# Designing an antibody Fv against a Nocardia MarR family protein

The target, a MarR family protein from Nocardia: MTITEARVMAAVKQHGPQSIAEVAANTGLSPRSVRGAVDELAYRGWLRRSGDHWDFTENGRAYINTPRGRNALDVPPLKAQAR

The starting Fv, numbered sequentially along each chain: VH: EVQLQQSGPELVKPGASVKMSCKASGYTFTDYQMHWVKQKPGQGLEWIGYIIPYYGRTKYNEKFKGKATLTSDKSSSTAYMELSSLTSEDSAVYYCARGEGIFYWGQGTLVTVSA VL: DIVMTQSPATLSVTPGDRVSLSCRASQSIENFVHWYRQKSHESPRLLIKYASKLASGIPSRFSGSGSGSDFTLSINSVEPEDVGVYYCQNSLYPPPTFGSGTKLEIK

Predicted complex (target, then binder):
Amino acid sequence: MTITEARVMAAVKQHGPQSIAEVAANTGLSPRSVRGAVDELAYRGWLRRSGDHWDFTENGRAYINTPRGRNALDVPPLKAQAR
Amino acid sequence: EVQLQQSGPELVKPGASVKMSCKASGYTFTDYQMHWVKQKPGQGLEWIGYIIPYYGRTKYNEKFKGKATLTSDKSSSTAYMELSSLTSEDSAVYYCARGEGIFYWGQGTLVTVSA
Amino acid sequence: DIVMTQSPATLSVTPGDRVSLSCRASQSIENFVHWYRQKSHESPRLLIKYASKLASGIPSRFSGSGSGSDFTLSINSVEPEDVGVYYCQNSLYPPPTFGSGTKLEIK
Repeated sequence: MTITEARVMAAVKQHGPQSIAEVAANTGLSPRSVRGAVDELAYRGWLRRSGDHWDFTENGRAYINTPRGRNALDVPPLKAQAR
Repeated sequence: EVQLQQSGPELVKPGASVKMSCKASGYTFTDYQMHWVKQKPGQGLEWIGYIIPYYGRTKYNEKFKGKATLTSDKSSSTAYMELSSLTSEDSAVYYCARGEGIFYWGQGTLVTVSA
Repeated sequence: DIVMTQSPATLSVTPGDRVSLSCRASQSIENFVHWYRQKSHESPRLLIKYASKLASGIPSRFSGSGSGSDFTLSINSVEPEDVGVYYCQNSLYPPPTFGSGTKLEIK
């Protein structure tokens, strides 16, 4: 799992289901980077579409609630959001 | 309630192809992976691959590349699997299953390959 | 691929017995193991998810334990309806893989 993918998952964990634009706003990532990460996370089976939003699959939700998953999602914010 | 209704049993000759269906209801078909699993009579479960209907993207077990082809029709909420160049080794029950790590199974399609 | 090894292959019991079915993964899959029961001529049905969580509608006589690579499904008092083949499944590392199954029979 890349740091970009971890930031996307962390945003969905913190804010609930989100659109690409909302994840981009909440992470500071470009919409293109968010789209790429979401598509890969969906292919891996961690995220899925839920209407216009993206949310965890059952498997993804289980992972983020383990000690290892919580640690994997503890990533530094992007510079623009460090304040 | 999640329901996966699979097409009926198939009796086919060696060398032919067969295409079976799995109609989904009770959830948003395009948002979930649809998996396919083979079970020969009296034997265990062997994963074939999956499709994500929203993307049309597939992933296959290497053993089934060239044997199985996974497609879907978003408008009818139906997933399909086609098996080609059938041999007696392809005689089995084939399950579709909605997957998010855990599998929620259809009732199975029996394929019998007989000369 | 993660190899899931189940034992015993067959288990013959008397109603009321407490039984335990073993599943071992070839490497740690944390708690990402699920258990299914397949009755004769039926599709598999989910019993236990994530090693220890009972699926909806499953009787409390079923339980699961383990973490890492060694997992157990237990039935604290076997009933005749529990006859079938029990499969464990890896869901952490692609591809999904299944154990060879444990057949539970009544003597």

The structures here are computed rather than measured, so read every effect on binding as a prediction.

## The VH CDR2 and VL CDR3 loops

Q: In the computational model, do tyrosine in place of VH Ile52 and asparagine in place of VL Ser91 tighten or loosen the complex?

A: They loosen the modelled complex, so the start remains the running best. Ile52 grazes target Ala42 and Tyr43, while Ser91 hydrogen-bonds to target Asn59. The variant cannot be placed reliably, which leaves the loss unexplained.

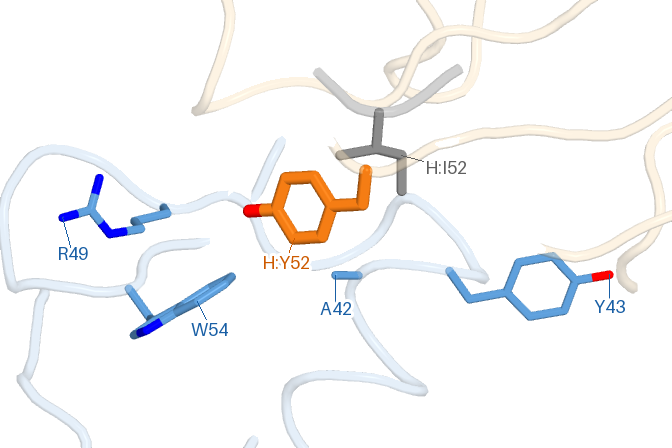
Tyrosine in place of VH Ile52 near target Ala42 and Tyr43, with the old side chain gray, the new one orange and target residues blue. Dashes in these pictures mark polar contacts in a single prediction; some don't hold up in repeat predictions, and the text doesn't count them.

Q: Does arginine in place of VH Tyr55 reduce binding?

A: No, predicted binding increases, and Arg55 is kept. The tyrosine hydrogen-bonds to target Asp39 and rests against it and target Trp54, whereas arginine only brushes target Arg35. These contacts do not explain the gain, though a positive charge near Asp39 may help.

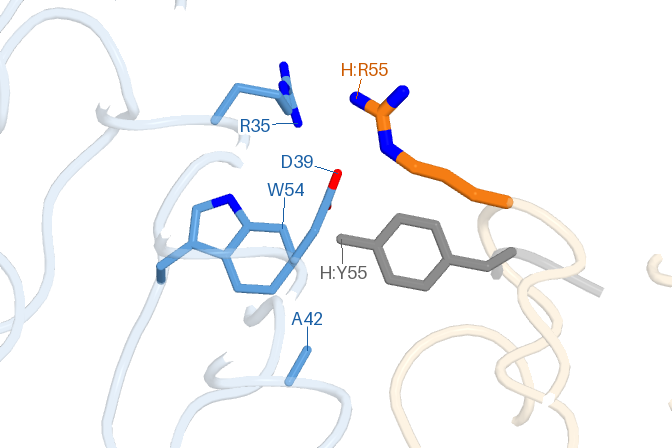
Arginine in place of VH Tyr55, with target Arg35, Asp39 and Trp54.

Q: So if I introduce asparagine in place of VH Tyr54 and isoleucine in place of VL Pro94, does binding go down?

A: Yes, predicted binding drops sharply, and both are discarded. Tyr54 lies against target Arg49, and Pro94 against target Tyr43. Either ring could matter, but the variant's placement is too uncertain to tell.

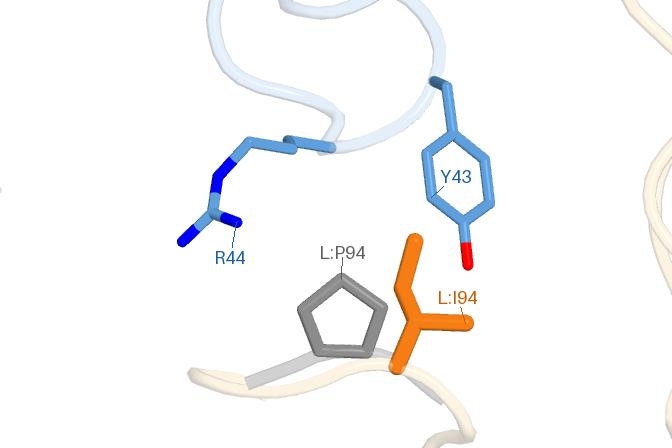
Isoleucine in place of VL Pro94, overlaid on the earlier design's pose, with target Tyr43 and Arg44.

## Around target Arg49

Q: Does arginine in place of VH Tyr54 tighten or loosen the modelled complex?

A: It loosens the modelled complex and is dropped. Arginine still touches target Arg49, and VH Asp31 gains contact with target Arg48. However, a positive charge now sits beside Arg49 where a neutral ring was, so repulsion is a likely cost.

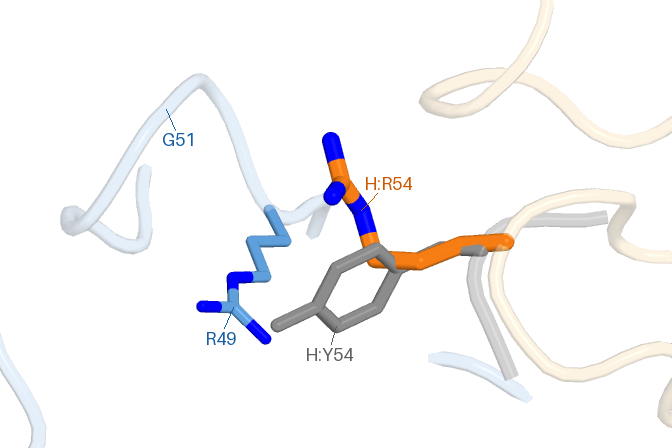
Arginine in place of VH Tyr54, with target Arg49 and Gly51.

Q: Does tyrosine in place of VH Asp31, together with arginine in place of VH Tyr54, reduce binding?

A: Yes, the pair reduces predicted binding, and neither stays. Tyr31 touches target Arg49 and Ser50 and hydrogen-bonds to the target's Gly51 backbone, but gives up aspartate's salt bridge to Arg49. That target arginine thus loses a negative partner and gains a positive neighbour in Arg54, probably a poor exchange.

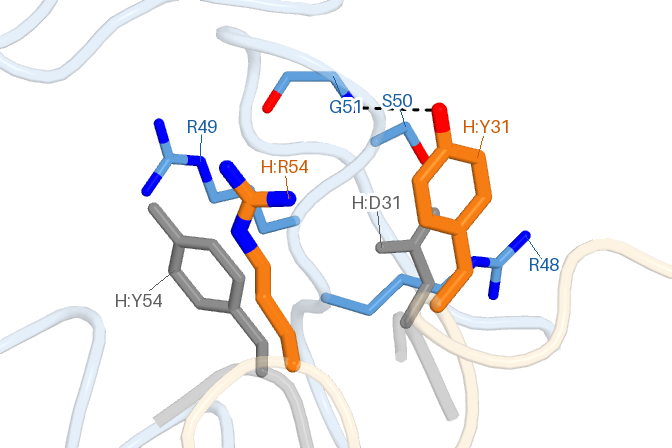
Tyrosine in place of VH Asp31 and arginine in place of VH Tyr54, with target Arg48 through Gly51.

## VH CDR3 beside target Glu58

Q: If I put glycine in place of VH Tyr104, does binding go down?

A: Yes, it drops in the prediction, so Tyr104 stays. The tyrosine only skims target Glu58, and glycine makes no lasting contact. Elsewhere, VH Glu100 comes close to the similarly charged Glu58, and VL Ser91 loses its hydrogen bonds to target Asn59, although VL Glu30 and Lys49 gain contacts. The ring may help hold the loop in shape.

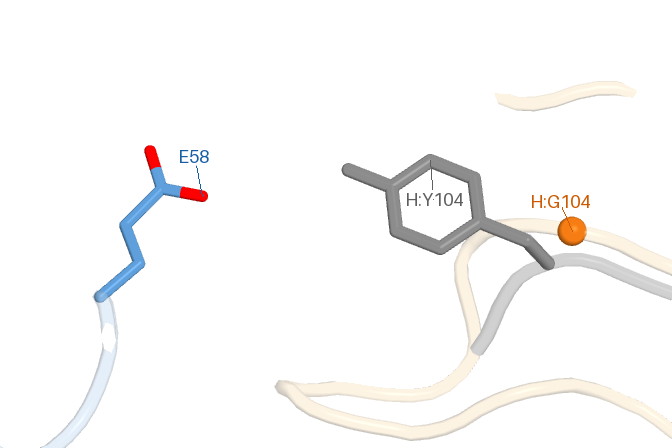
Glycine in place of VH Tyr104, with target Glu58.

## Along the target's strands

Q: In the model, does tyrosine in place of VH Ile52, on its own, tighten or loosen the complex?

A: It tightens the modelled complex, and Tyr52 joins Arg55 in the running best. The larger side chain keeps the contact with target Ala42, reaches target Trp54 and hydrogen-bonds to the target's Arg49 backbone. VH Tyr54 also settles against Trp54. A ring with a polar tip seems to fill this space well, at least here: the first round also carried VL Asn91 and lacked Arg55.

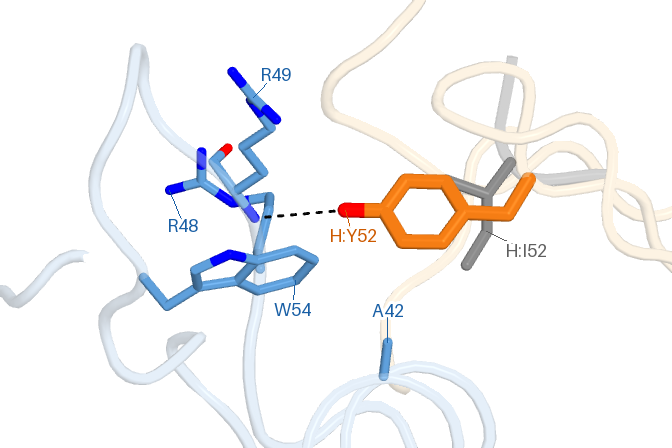
Tyrosine in place of VH Ile52, with target Ala42, Arg49 and Trp54.

Q: Does tyrosine in place of VH Asp31, by itself, reduce binding?

A: Yes, computed binding falls, and Asp31 stays. Aspartate touches target Arg49 here, while tyrosine spreads across target Arg48, Arg49 and Ser50 and bonds to the Gly51 backbone. Meanwhile, VL Pro94 loses touch with target Arg44. A negative charge near the strand's arginines may be worth more than broader contact.

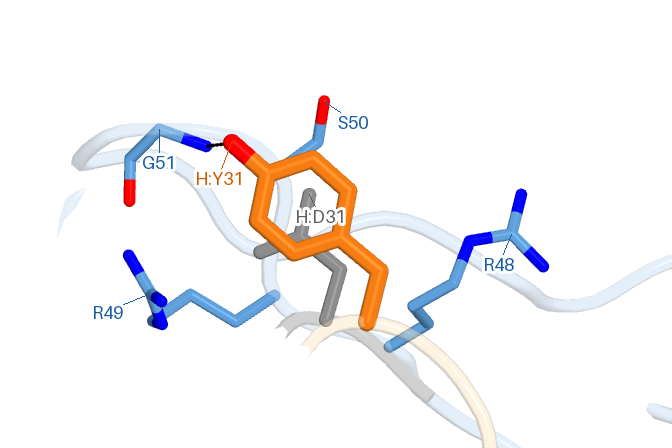
Tyrosine in place of VH Asp31, with target Arg48 through Gly51.

## Aromatic side chains of VL and VH

Q: So if I introduce isoleucine in place of VL Phe32, does binding go down?

A: Yes, predicted binding falls steeply, and Phe32 is retained. Its ring covers target Asn59, Ala62, Tyr63 and Thr66, while isoleucine reaches only Ala62 and Tyr63. Both are hydrophobic, so this helical surface apparently favors a broad, flat shape.

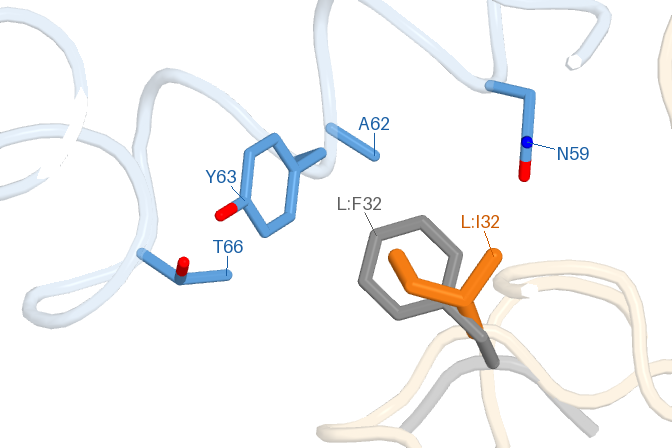
Isoleucine in place of VL Phe32, with target Asn59, Ala62, Tyr63 and Thr66.

Q: Do glycine in place of VH Tyr54 and histidine in place of VL Tyr93 tighten or loosen the complex?

A: They loosen the modelled complex greatly and are set aside. Tyr54 leans on target Arg49 and Trp54, whereas glycine hardly reaches Arg49. Histidine loses Tyr93's hydrogen bond to target Arg68. Either loss could contribute, and this round cannot separate them.

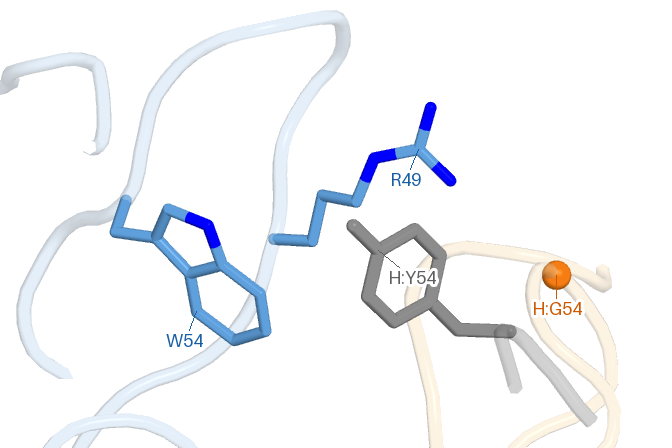
Glycine in place of VH Tyr54, with target Arg49 and Trp54.

## The VH CDR1 and CDR3 loops

Q: Do proline in place of VH Gln33 and aspartate in place of VH Glu100 reduce binding?

A: No, they increase predicted binding, and both enter the running best. Proline gives up glutamine's hydrogen bond to the target's Ala42 backbone. The shorter aspartate keeps the salt bridge to target Arg48 and the contact with target Thr57. VH Trp47 now meets target Tyr43, and VH Tyr50 touches Ala42 and bonds to the Tyr43 backbone. The pair may help its neighbours seat better, but neither mutation can claim the credit alone.

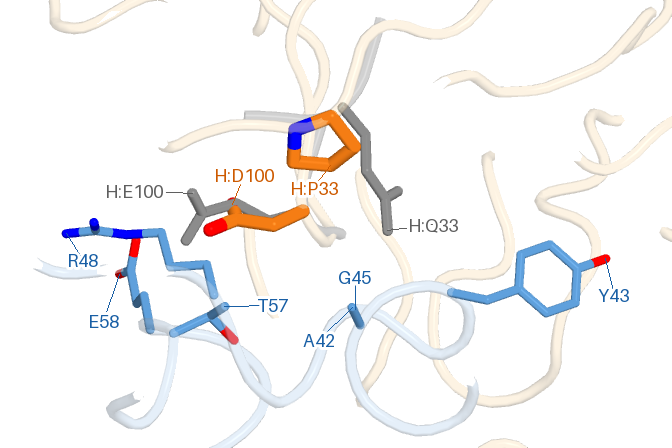
Proline in place of VH Gln33 and aspartate in place of VH Glu100, with target Ala42, Tyr43, Arg48 and Thr57.

Q: If I now put tyrosine in place of VH Asp31, does binding go down?

A: Yes, predicted binding drops a long way, and Asp31 stays. Tyrosine again bonds to the target's Gly51 backbone but forfeits the salt bridge to target Arg49. The bridges from VH Arg57 to target Glu40 and from VH Asp100 to target Arg48 also vanish, suggesting that the bulky ring disturbs the wider fit.

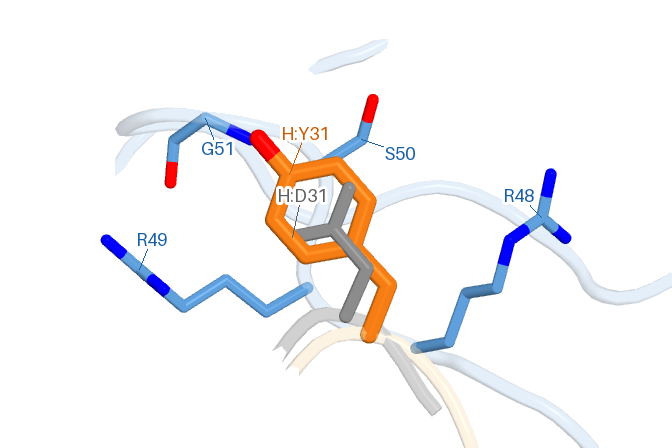
Tyrosine in place of VH Asp31, with target Arg48 through Gly51.

Q: In the model, does asparagine in place of VH Pro33 tighten or loosen the complex?

A: It loosens the modelled complex severely, so proline remains. Proline has no persistent target contact, and asparagine merely grazes target Ala42 and Tyr43. Despite some new contacts elsewhere, VH Tyr50 leaves Ala42 and VH Tyr52 loses its bond to the target's Arg49 backbone. Proline's rigidity may help position these neighbours.

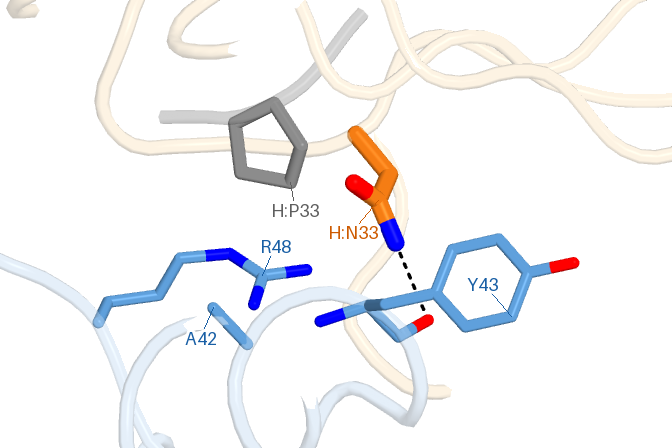
Asparagine in place of VH Pro33, with target Ala42, Tyr43 and Arg48.

## Target Asn59 and Arg49

Q: Does asparagine in place of VL Ser91 reduce binding?

A: No, predicted binding roughly holds, and the running best keeps serine. Both small polar residues hydrogen-bond to target Asn59 through backbone and side chain, which may explain the tolerance, although VL Phe32 slips off target Thr66.

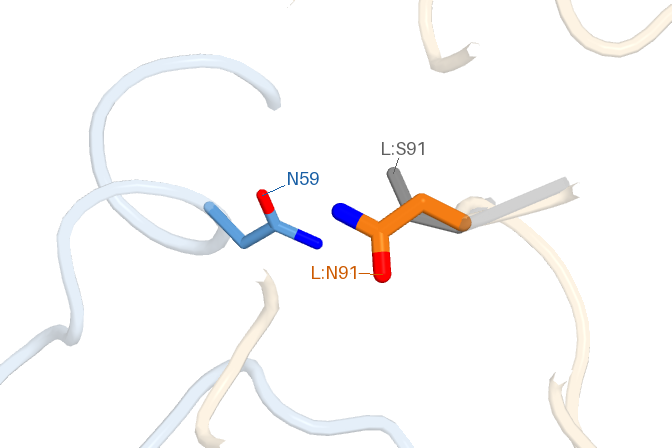
Asparagine in place of VL Ser91, with target Asn59.

Q: So if I introduce arginine in place of VH Tyr54 into this design, does binding go down?

A: Yes, computed binding drops heavily, and Tyr54 stays. The mutation removes the ring lying against target Arg49 and Trp54. Repulsion from Arg49 is again plausible, but the model finds no dependable arrangement in which to check it.

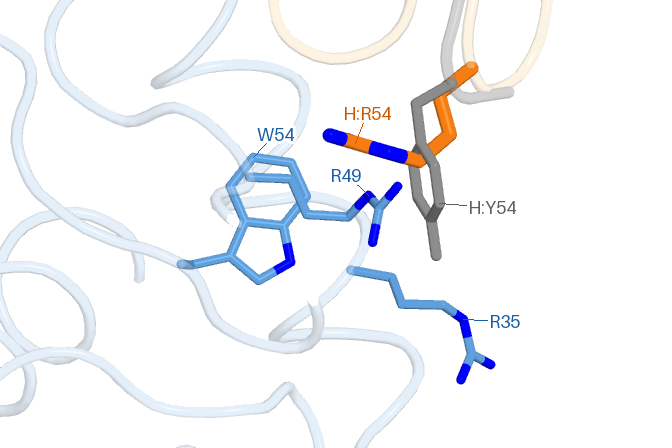
Arginine in place of VH Tyr54, with target Arg35, Arg49 and Trp54.

Q: Do tyrosine in place of VH Asp31 and asparagine in place of VL Ser91 tighten or loosen the complex?

A: They loosen the modelled complex greatly, and neither is kept. Tyr31 again trades the salt bridge to target Arg49 for a bond to the target's Gly51 backbone, and Asn91 keeps only its side-chain bond to target Asn59. VH Tyr52 and Arg57 also lose hydrogen bonds. Given how each mutation fares alone, Tyr31 is the likelier cause.

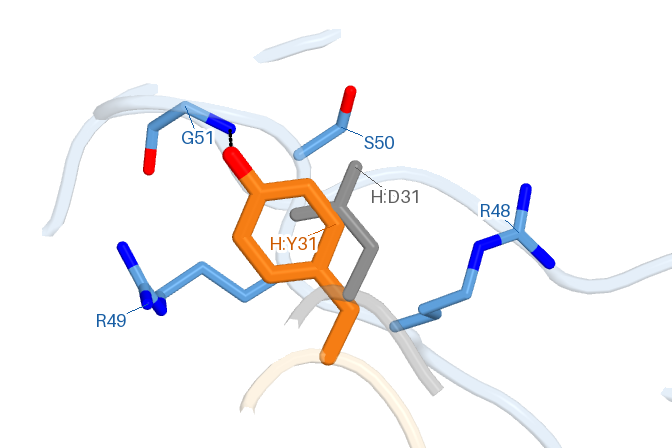
Tyrosine in place of VH Asp31, with target Arg48 through Gly51.

## The whole interface

The best design overall carries VH Pro33, Tyr52, Arg55 and Asp100: VH: EVQLQQSGPELVKPGASVKMSCKASGYTFTDYPMHWVKQKPGQGLEWIGYIYPYRGRTKYNEKFKGKATLTSDKSSSTAYMELSSLTSEDSAVYYCARGDGIFYWGQGTLVTVSA VL: DIVMTQSPATLSVTPGDRVSLSCRASQSIENFVHWYRQKSHESPRLLIKYASKLASGIPSRFSGSGSGSDFTLSINSVEPEDVGVYYCQNSLYPPPTFGSGTKLEIK

It is predicted to bind far better than the start, with moderate confidence in the modelled interface.

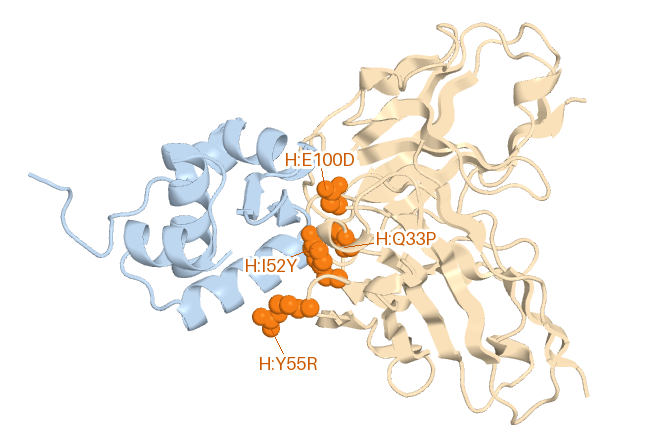
The final complex, with the target pale blue, the binder pale orange and side chains that differ from the start as orange spheres.

The predictions favor complementary charges. Acidic VH Asp31 and Asp100 pair with target Arg49 and Arg48, while basic VH Arg55, Arg57 and Lys59 face target Asp39 and Glu40. VL Glu30 and Lys49 bridge to target Arg68 and Glu58.

They also favor aromatic rings at VH 52 and 54, against target Arg49 and Trp54, and at VL 32, across target Ala62 and Tyr63. A small polar residue at VL 91 suits target Asn59. VH Pro33, alongside Asp100, and VH Tyr104 appear to support the interface indirectly.

The changes to avoid, by these predictions, are tyrosine at VH 31, arginine at VH 54, asparagine at VH 33, and removal of the ring at VL 32 or VH 104.